# Side-chain changes in an antibody Fv against a PhnB-like protein

The binder covers a stretch of a PhnB-like domain-containing protein that runs from the end of a helix, along a strand and through a proline-rich loop. The surface is largely nonpolar, with an aspartate near its middle. None of these binders has been made or assayed, and all structures and binding outcomes are computed.

Target sequence: MPDLNPYLSFRTDARPALEFYQSVLGGELGISVFGDFPDMVQDPSQQDLVMHGQLNTPDGLVLMASDTPDGMTYEKPQGISVSLSGNTQEVTQQVWDKLSEGATLTMPLDVPPWGGTFGMLVDRFGIAWRLHGDPE

Starting Fv: VH: QVQLVQSGAEVKKPGESLKISCKGSGYDFSESQIGWVRQKPGKGLEWVGIINLKVDYIRYSPSFQGLVTFSADKSSSTAYLQWSSLQASDTAIYYCARANSFFFPYALDVWGQGTTVTVSS VL: QSVLTQPPSASGTPGQRVTISCSGGSSNMERVPVNWYQQLPATAPKLLIYNNDQRPSGVSDRFSGSKSGTSASLAISGLQSVDEADYFCAAYDLNTKGLLFGGGTKLTVL

The predicted pose of the binder on its target:
């Protein structure tokens, strides 16, 4: 069965980012490091980098992430955001409060022109988010 | 051309009521948000609050809560700011401005010319 | 309590580059975008800069904005006599969920 979900690239912050997202969204976090596959990276200092991390939330959402070893190109994400919608305004506020710790609030969570609640932020790890709480 | 045109200057006495208007043209007024801004003589800009016409949502600045009322008439594309009982300290220029939904947050991209309200005995 | 502090005045000569600062004393300024407004004498304010550094259609590229930490800056290059005005920074106040304006800077072109 095919899946489609965000795959987030980090320079070296994938583990703390995924642990943070787990603290915000809940769920089960699985991490494989490059050191689990000895032939993949030669430098011992990079063996703890995240080769693949996956967060499965209680609501069935999936976030994936990896680090970028030396010798591979890392580029910060641009023009993309992770969208979380379909929750009540109360749940959206709770997620926002946690997710926004250390964040730049590009649009503070408030009543948008179309109703409900809406906000946009760049979190402490550089990932852009938009949250939409359904109209009551 | 997108415009906000405000009603003319008002001279009032303390305790009188007043309703001033802000008429929009050149865009879909019913889908917009209108902010109100006060400027006392020789002073800076102060946020009064906002009315969201699409979802009938109003938020007043704490300093103005209970002192003013916002309303609108969508059929005439007009927003209103009113006082039930003016005070001398309400003497100021009052601007309406469109809060553009594409320029976040609350970027006021179109301004009315202002309505001067003078409250004196 | 959020306060946006601007110098009360600034000056320059035609052709110079002038900057006007806007500083917040708290994490509010650091976390939210800053907008800038120009108020020419006896006129309504006009939006110059939104979202820290974006210009609306019709605003000259002589105006630019930036933000770093708790401080934002409006720069005017190629100063002209028509730039003589009051300039206000503004930001969303996370506590009141409304706009907060700086006290304004009166720019004089010498």
């Amino acid at each position: 069965m095919p899946d489609l979900n965000p795959y987030l690239s980090f320079r070296t912050d994938a583990r703390p980012a995924l642990e943070f997202y787990q603290s915000v969204l809940g769920g089960e976090l699985g991490i494989s490091v490059f050191g689990d596959f000895p032939d993949m990276v030669q430098d011992p200092s990079q063996q703890d980098l995240v080769m693949h991390g996956q967060l499965n939330t209680p609501d069935g959402l999936v976030l994936m992430a990896s680090d970028t070893p030396d010798g591979m190109t890392y580029e910060k994400p641009q023009g993309i955001s992770v969208s979380l919608s379909g929750n009540t305004q109360e749940v959206t506020q709770q997620v926002w409060d946690k997710l926004s710790e250390g964040a730049t609030l590009t649009m503070p969570l408030d009543v948008p022109p179309w109703g409900g609640t809406f906000g946009m932020l760049v979190d402490r790890f550089g990932i852009a988010w938009r949250l939409h709480g359904d109209p009551e | 051309q997108v415009q906000l045109v405000q009603s003319g200057a008002e001279v009032k006495k303390p305790g009188e009521s007043l309703k001033i208007s802000c008429k929009g043209s050149g865009y879909d007024f019913s889908e917009s948000q209108i902010g109100w801004v006060r400027q006392k003589p020789g002073k800076g800009l102060e946020w009064v609050g906002i009315i969201n016409l699409k979802v009938d949502y109003i938020r007043y600045s704490p300093s103005f809560q209970g002192l003013v009322t916002f309303s609108a008439d969508k059929s005439s594309s007009t927003a209103y700011l009113q006082w039930s009982s003016l005070q001398a300290s309400d003497t100021a220029i009052y601007y309406c401005a469109r809060a553009n939904s594409f320029f976040f947050p609350y970027a006021l991209d179109v301004w009315g010319q202002g309505t001067t309200v003078t409250v004196s005995s | 309590q959020s306060v946006l502090t601007q110098p009360p005045s600034a000056s320059g000569t035609p052709g110079q580059r002038v900057t006007i600062s806007c500083s917040g004393g708290s994490s509010n300024m650091e976390r939210v975008p800053v907008n800038w407004y120009q108020q020419l004498p006896a006129t309504a304010p006009k939006l110059l800069i939104y979202n820290n550094d974006q210009r609306p259609s019709g605003v000259s590229d002589r105006f630019s904005g930036s933000k770093s930490g708790t401080s934002a800056s409006l720069a005017i290059s190629g100063l002209q006599s028509v730039d003589e005005a009051d300039y206000f920074c503004a930001a969303y106040d996370l506590n009141t969920k409304g706009l907060l304006f700086g006290g304004g800077t009166k720019l004089t072109v010498l």

Numbering is sequential along each chain rather than by an antibody scheme. Binder residues are marked VH or VL, and unmarked residues belong to the target. The starting Fv is the first lead, with VL over S100 to D110 and VH over P108 to G115.

## 1. VH K54→I, VH Y57→R, VL V32→I

Introduced into this binder, VH K54→I, VH Y57→R and VL V32→I are a large predicted setback for binding. In the current lead, CDR-H2 residue VH Y57 rests against V111, and its neighbor VH K54 grazes P113 and W114. VL V32, in CDR-L1, lightly touches L105 and P108.

The variant has no reliable placement on the target, so its contacts cannot be read. Trading an aromatic ring for a charge beside nonpolar V111 may be costly, but no change is isolated. The starting Fv remains the lead.

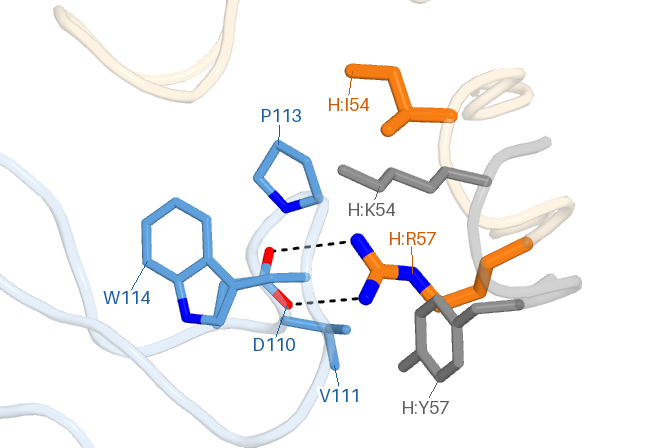
VH Y57→R and VH K54→I near D110, V111, P113 and W114, with old side chains gray, new ones orange and target residues blue. The close-ups each come from a single predicted structure, whose polar contacts are dashed; the text counts only contacts that most of the models share.

## 2. VH V55→T, VL R31→H, VL Y92→E

Predicted affinity after VH V55→T, VL R31→H and VL Y92→E stands far below that of the current lead. VH V55 (CDR-H2) normally sits against G115. VL R31 (CDR-L1) hydrogen-bonds to the backbone of S100 and A103, lies along L105 and pairs with it main chain to main chain. VL Y92 (CDR-L3) covers P108 and hydrogen-bonds to D110.

No dependable complex emerges. Glutamate could repel D110 and histidine lacks arginine's reach, though their effects cannot be separated. The changes are dropped.

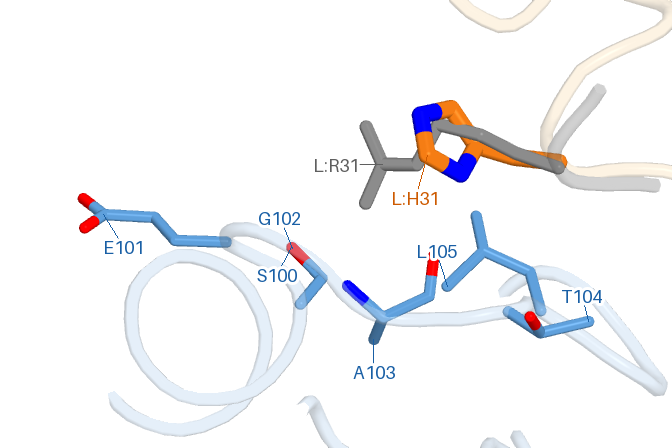
VL R31→H beside target residues S100 to L105.

## 3. VH R59→N, VH F104→Y, VL R31→Y

Looking at VH R59→N, VH F104→Y and VL R31→Y, the predicted binding verdict is strongly unfavorable. VH R59, in CDR-H2, forms a salt bridge with D110 that neutral asparagine cannot make. VH F104, in CDR-H3, only brushes M107, and VL R31 again gives up the side chain that reaches the helix end.

The variant's position is uncertain. Either arginine loss could plausibly contribute, and the lead is unchanged.

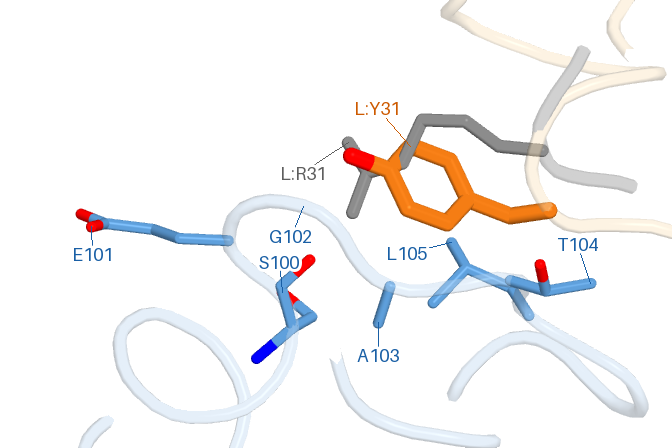
VL R31→Y near S100 to L105, with the variant laid onto the earlier design's pose.

## 4. VH S101→Y, VL R31→S, VL V32→Y

Together, VH S101→Y, VL R31→S and VL V32→Y are predicted to make the Fv bind much worse. VH S101, in CDR-H3, has only a glancing contact with P113, as VL V32 does with L105 and P108.

The model finds no convincing arrangement. The tyrosines may crowd their sites, and serine is probably too short to replace VL R31 at S100 and A103. None is kept.

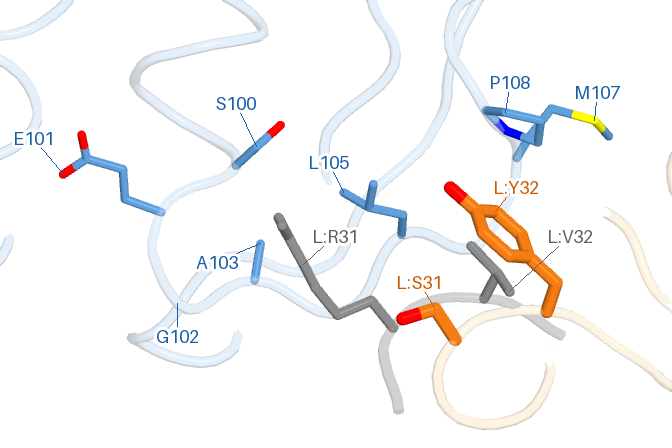
VL R31→S and VL V32→Y near S100, A103, L105, M107 and P108.

## 5. VH V55→I, VH S101→E, VH P105→R

In this binder, VH V55→I, VH S101→E and VH P105→R are a predicted improvement for binding. VH P105, in CDR-H3, contacts just P108. The arginine replacing it lies along M107 and D110 and hydrogen-bonds to the backbone of P108, D110 and F118. VH E101 reaches M107, P112 and P113, while VH I55 keeps the contact with G115. Nearby, VH N52 gains a hydrogen bond to the P113 backbone and VH F104 meets P108.

Longer side chains appear to cover the loop more fully, although no single change can take the credit. This variant becomes the current lead.

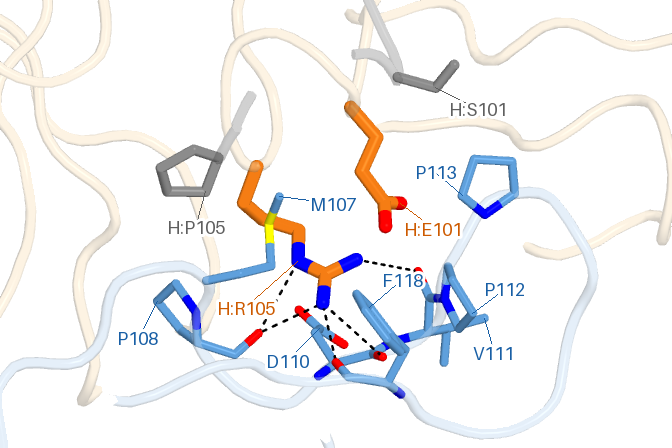
VH P105→R and VH S101→E against M107, P108, D110 to P113 and F118.

## 6. VL P33→W

Modelled affinity after VL P33→W falls far below that of the current lead. The CDR-L1 proline sits against T106 on the strand, whereas the tryptophan variant has no trustworthy placement. The large indole may not fit, or the loop may need proline's rigidity. Proline stays.

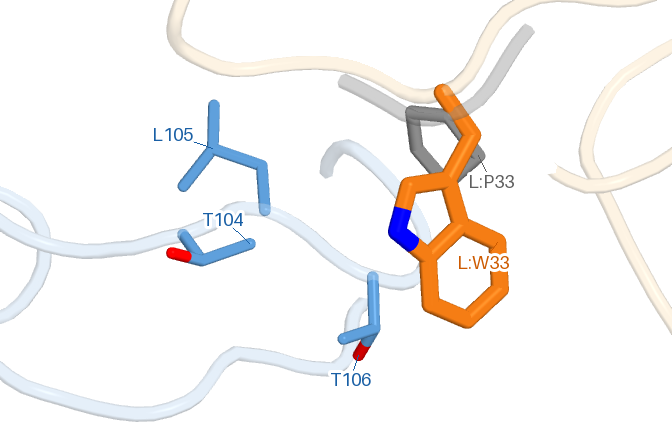
VL P33→W beside T104, L105 and T106.

## 7. VH Y106→I

For VH Y106→I, the computed binding verdict is strongly unfavorable. In the current lead, this CDR-H3 tyrosine hydrogen-bonds to D110. Isoleucine removes both the hydroxyl and the ring, and the complex becomes poorly defined. The ring may help shape the binding site, so the result need not reflect the hydrogen bond itself. Tyrosine is retained.

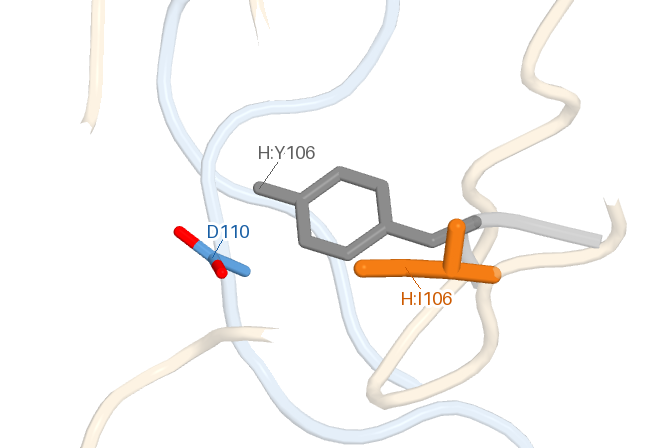
VH Y106→I near D110, with the variant laid onto the earlier design's pose.

## 8. VL P33→E

VL P33→E is expected to make the Fv bind much worse and is not kept. The snug contact with T106 gives way to an unresolved interface. Since a bulky aromatic and a flexible acid both fare badly, the likeliest common cause is losing proline's compact, backbone-constraining ring.

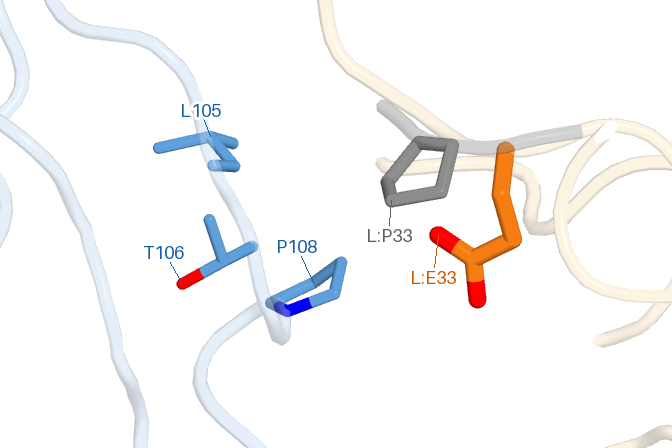
VL P33→E near L105, T106 and P108.

## 9. VL Y92→N

Introduced into the current lead, VL Y92→N is a large predicted setback. The tyrosine lies against P108 and D110 and hydrogen-bonds to the latter. With asparagine, no reliable complex is found.

Asparagine can donate hydrogen bonds, but it is shorter and has no aromatic face to set against a proline. The site appears to need that combination of reach and surface, so tyrosine stays.

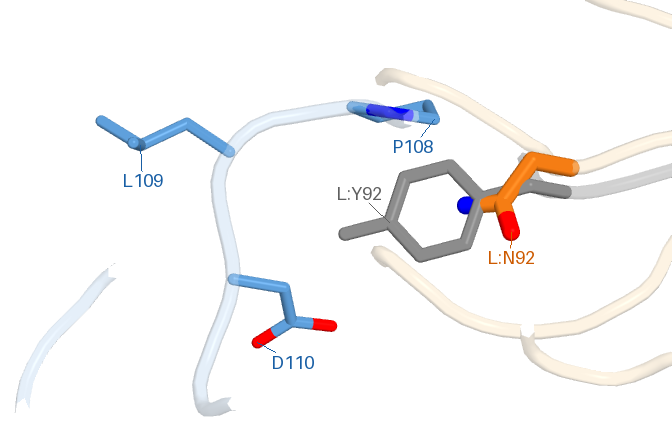
VL Y92→N beside P108, L109 and D110.

## 10. VL V32→S

Predicted affinity after VL V32→S stands far below that of the current lead. Valine now makes a firm nonpolar contact with L105, and the smaller, polar serine leaves the binder without a settled position. The earlier isoleucine and tyrosine variants also fared badly, though with other changes present. A close fit to valine's shape may matter, and it is retained.

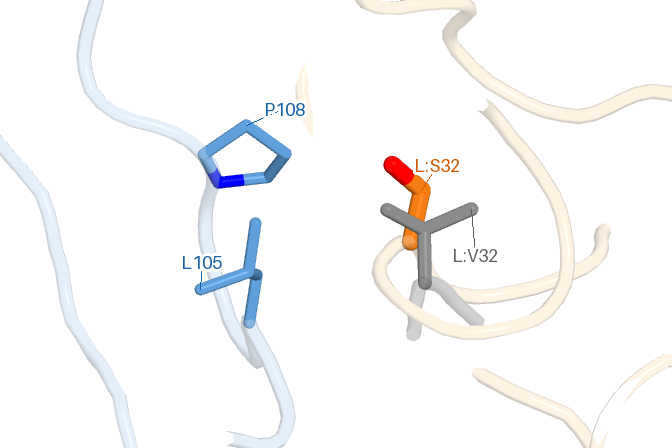
VL V32→S near L105 and P108, with the variant laid onto the earlier design's pose.

## 11. VL R31→E

Looking at VL R31→E, the modelled binding verdict is strongly unfavorable. In the current lead, the arginine hydrogen-bonds to the S100 backbone, lies along L105 and pairs with its main chain. The variant's placement is unclear.

Free carbonyls at a helix end suit a long, positive hydrogen-bond donor, and glutamate offers the opposite charge. That reading also fits the histidine, tyrosine and serine variants, although only this one isolates the position. Arginine stays.

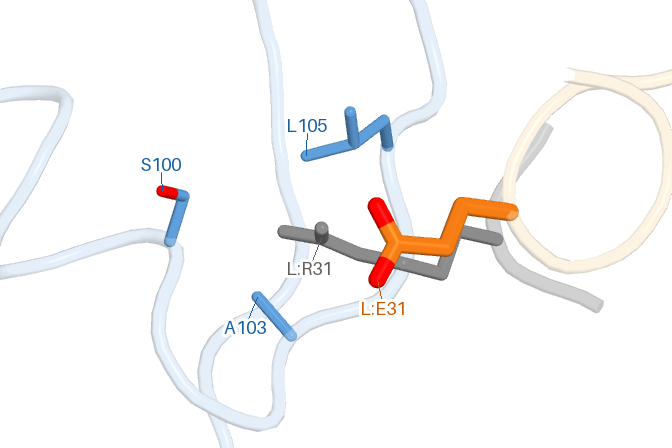
VL R31→E near S100, A103 and L105.

## 12. VH R105→L

VH R105→L is predicted to make the Fv bind about as well as before. Leucine loses the arginine's backbone hydrogen bonds and its contact with M107, and merely skims D110. Meanwhile, VH F104 leaves P108 for M107, P112 and P113, and VH E101 loses M107 and P113.

The phenylalanine's new contacts may compensate. The arginine's hydrogen bonds therefore look dispensable here, and they cannot be assumed to explain the gain in variant 5. The lead keeps VH R105.

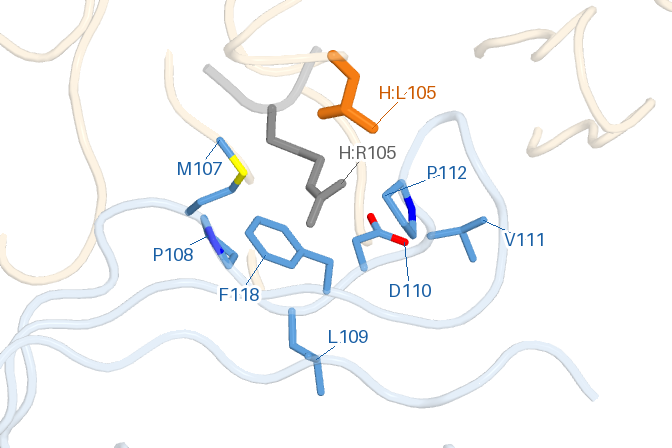
VH R105→L near M107 to P112 and F118.

## 13. VH N52→R

In the current lead, VH N52→R is a predicted improvement for binding. The CDR-H2 asparagine hydrogen-bonds to the backbone of P112 and P113. Arginine instead bonds to the V111 backbone and rests against that residue. VH I55 gains W114 and VH R105 gains contact with P108, while VH E101 loosens from M107 and VH F104 from P108.

Arginine may suit this loop because it offers both a donor tip and a nonpolar stem. VH Y106 also loses its hydrogen bond to D110, suggesting that its importance in variant 7 lies elsewhere, perhaps in the ring. This variant becomes the current lead.

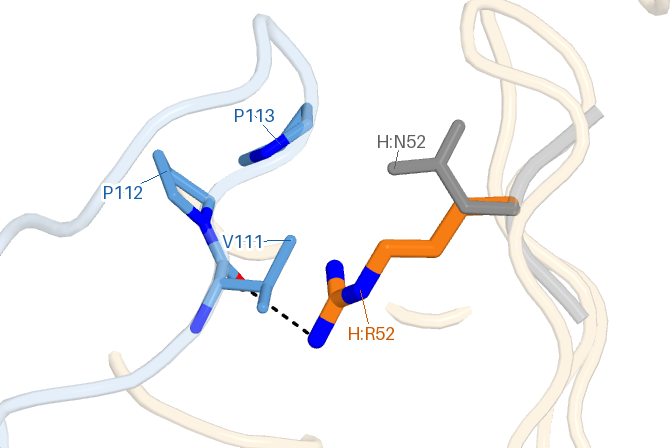
VH N52→R beside V111, P112 and P113.

## 14. VH D28→T

Computed affinity after VH D28→T stands roughly level with that of the current lead. Neither residue at this CDR-H1 position makes lasting contact with the target, which probably explains why removing the charge matters little. The change is not carried forward.

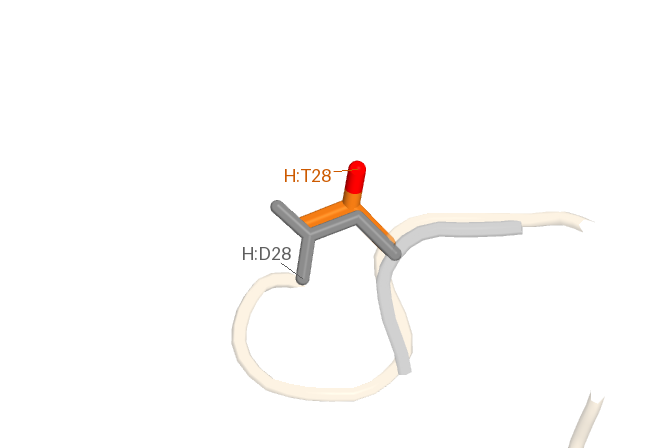
VH D28→T, with no target residue close enough to be drawn.

## 15. VH I55→V, VH R105→S, VL Y92→K

For VH I55→V, VH R105→S and VL Y92→K, the predicted binding verdict is strongly unfavorable. In the current lead, VH I55 covers W114 and G115, VH R105 hydrogen-bonds to the backbone of P108, D110, V111 and F118, and VL Y92 bridges P108 and D110.

The variant yields no credible complex, even though lysine could in principle pair with D110. Losing the tyrosine ring is a reasonable suspect given variant 9, but the other changes may contribute. All are dropped.

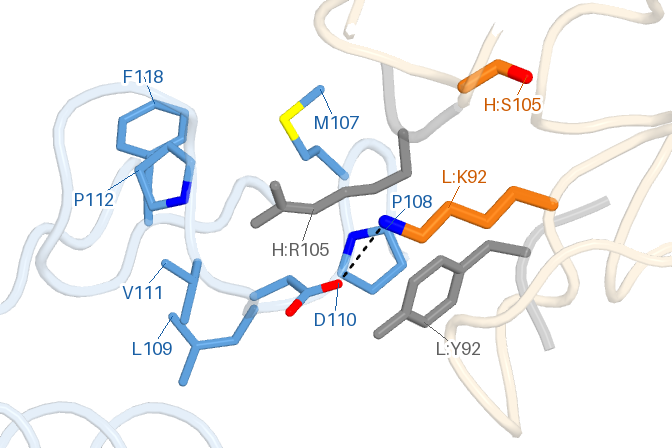
VH R105→S and VL Y92→K near M107 to P112 and F118.

## 16. VH F104→S

VH F104→S is predicted to make the Fv bind better. Phenylalanine only grazes T106 and M107, and serine keeps a faint touch on M107. VH R52 gains contact with P112, while VH R105 loses its close fit against P108 and its hydrogen bond to the D110 backbone.

Removing a bulky, little-used ring may let the loops settle, but the contacts do not clearly explain the gain. This variant becomes the current lead.

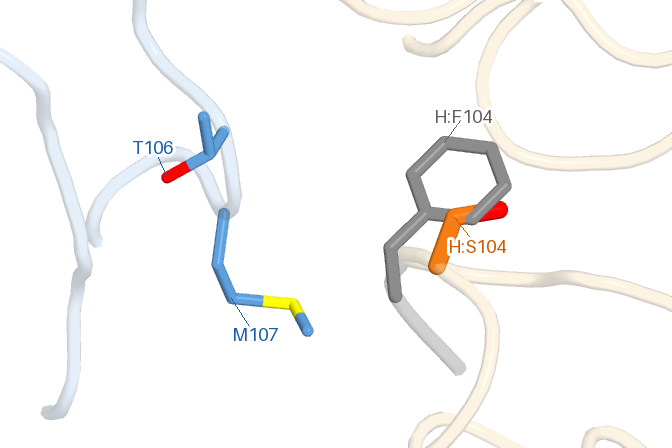
VH F104→S near T106 and M107.

## 17. VH E101→G, VL P33→W, VL L94→Y

Introduced into this binder, VH E101→G, VL P33→W and VL L94→Y are a large predicted setback. In the current lead, VH E101 brushes M107 and P113, VL P33 meets T106, and VL L94 (CDR-L3) nestles against L105 and P108.

The variant cannot be placed reliably. VL P33→W was severely damaging alone in an earlier lead and could account for this result, so little can be said about the other changes. None is kept.

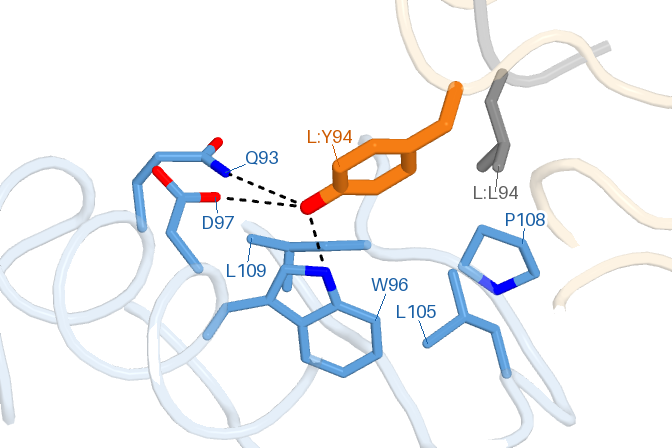
VL L94→Y near Q93, W96, D97, L105, P108 and L109.

## The resulting design

The best design is variant 16, which carries VH N52→R, VH V55→I, VH S101→E, VH F104→S and VH P105→R with VL unchanged. It is predicted to bind far better than the starting Fv, with a confidently modelled interface.

Final Fv: VH: QVQLVQSGAEVKKPGESLKISCKGSGYDFSESQIGWVRQKPGKGLEWVGIIRLKIDYIRYSPSFQGLVTFSADKSSSTAYLQWSSLQASDTAIYYCARANEFFSRYALDVWGQGTTVTVSS VL: QSVLTQPPSASGTPGQRVTISCSGGSSNMERVPVNWYQQLPATAPKLLIYNNDQRPSGVSDRFSGSKSGTSASLAISGLQSVDEADYFCAAYDLNTKGLLFGGGTKLTVL

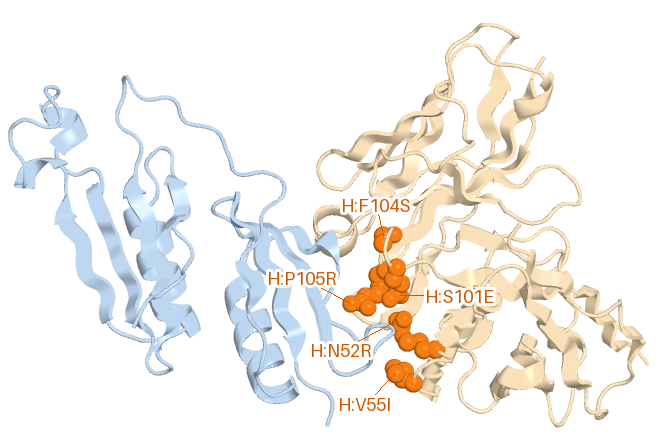
The final complex, with the target pale blue, the binder pale orange and side chains that differ from the start as orange spheres.

## What this target wants from a binder

Along the helix end and strand, the predictions favor the original VL side chains: a long positive donor at VL R31 for the S100 and A103 backbone, and compact nonpolar residues at VL V32 and VL P33 for L105 and T106. Around P108 and D110, they favor the ring and hydroxyl of VL Y92, along with tyrosine at VH 106. VL L94 on L105 and P108, VH Y57 on V111 and the VH R59 salt bridge to D110 also carry the interface, though none is changed in isolation.

On the proline-rich loop, the predictions favor arginine at VH 52, which combines backbone hydrogen bonding with nonpolar contact, and small serine over phenylalanine at VH 104. VH I55, VH E101 and VH R105 are favored as a group, with leucine about as good at VH 105 in the lead where it is tried.

The changes to avoid are an acid at VL 31, a small polar residue at VL 32, bulk or negative charge in place of VL P33, and loss of the tyrosine at VL 92 or VH 106.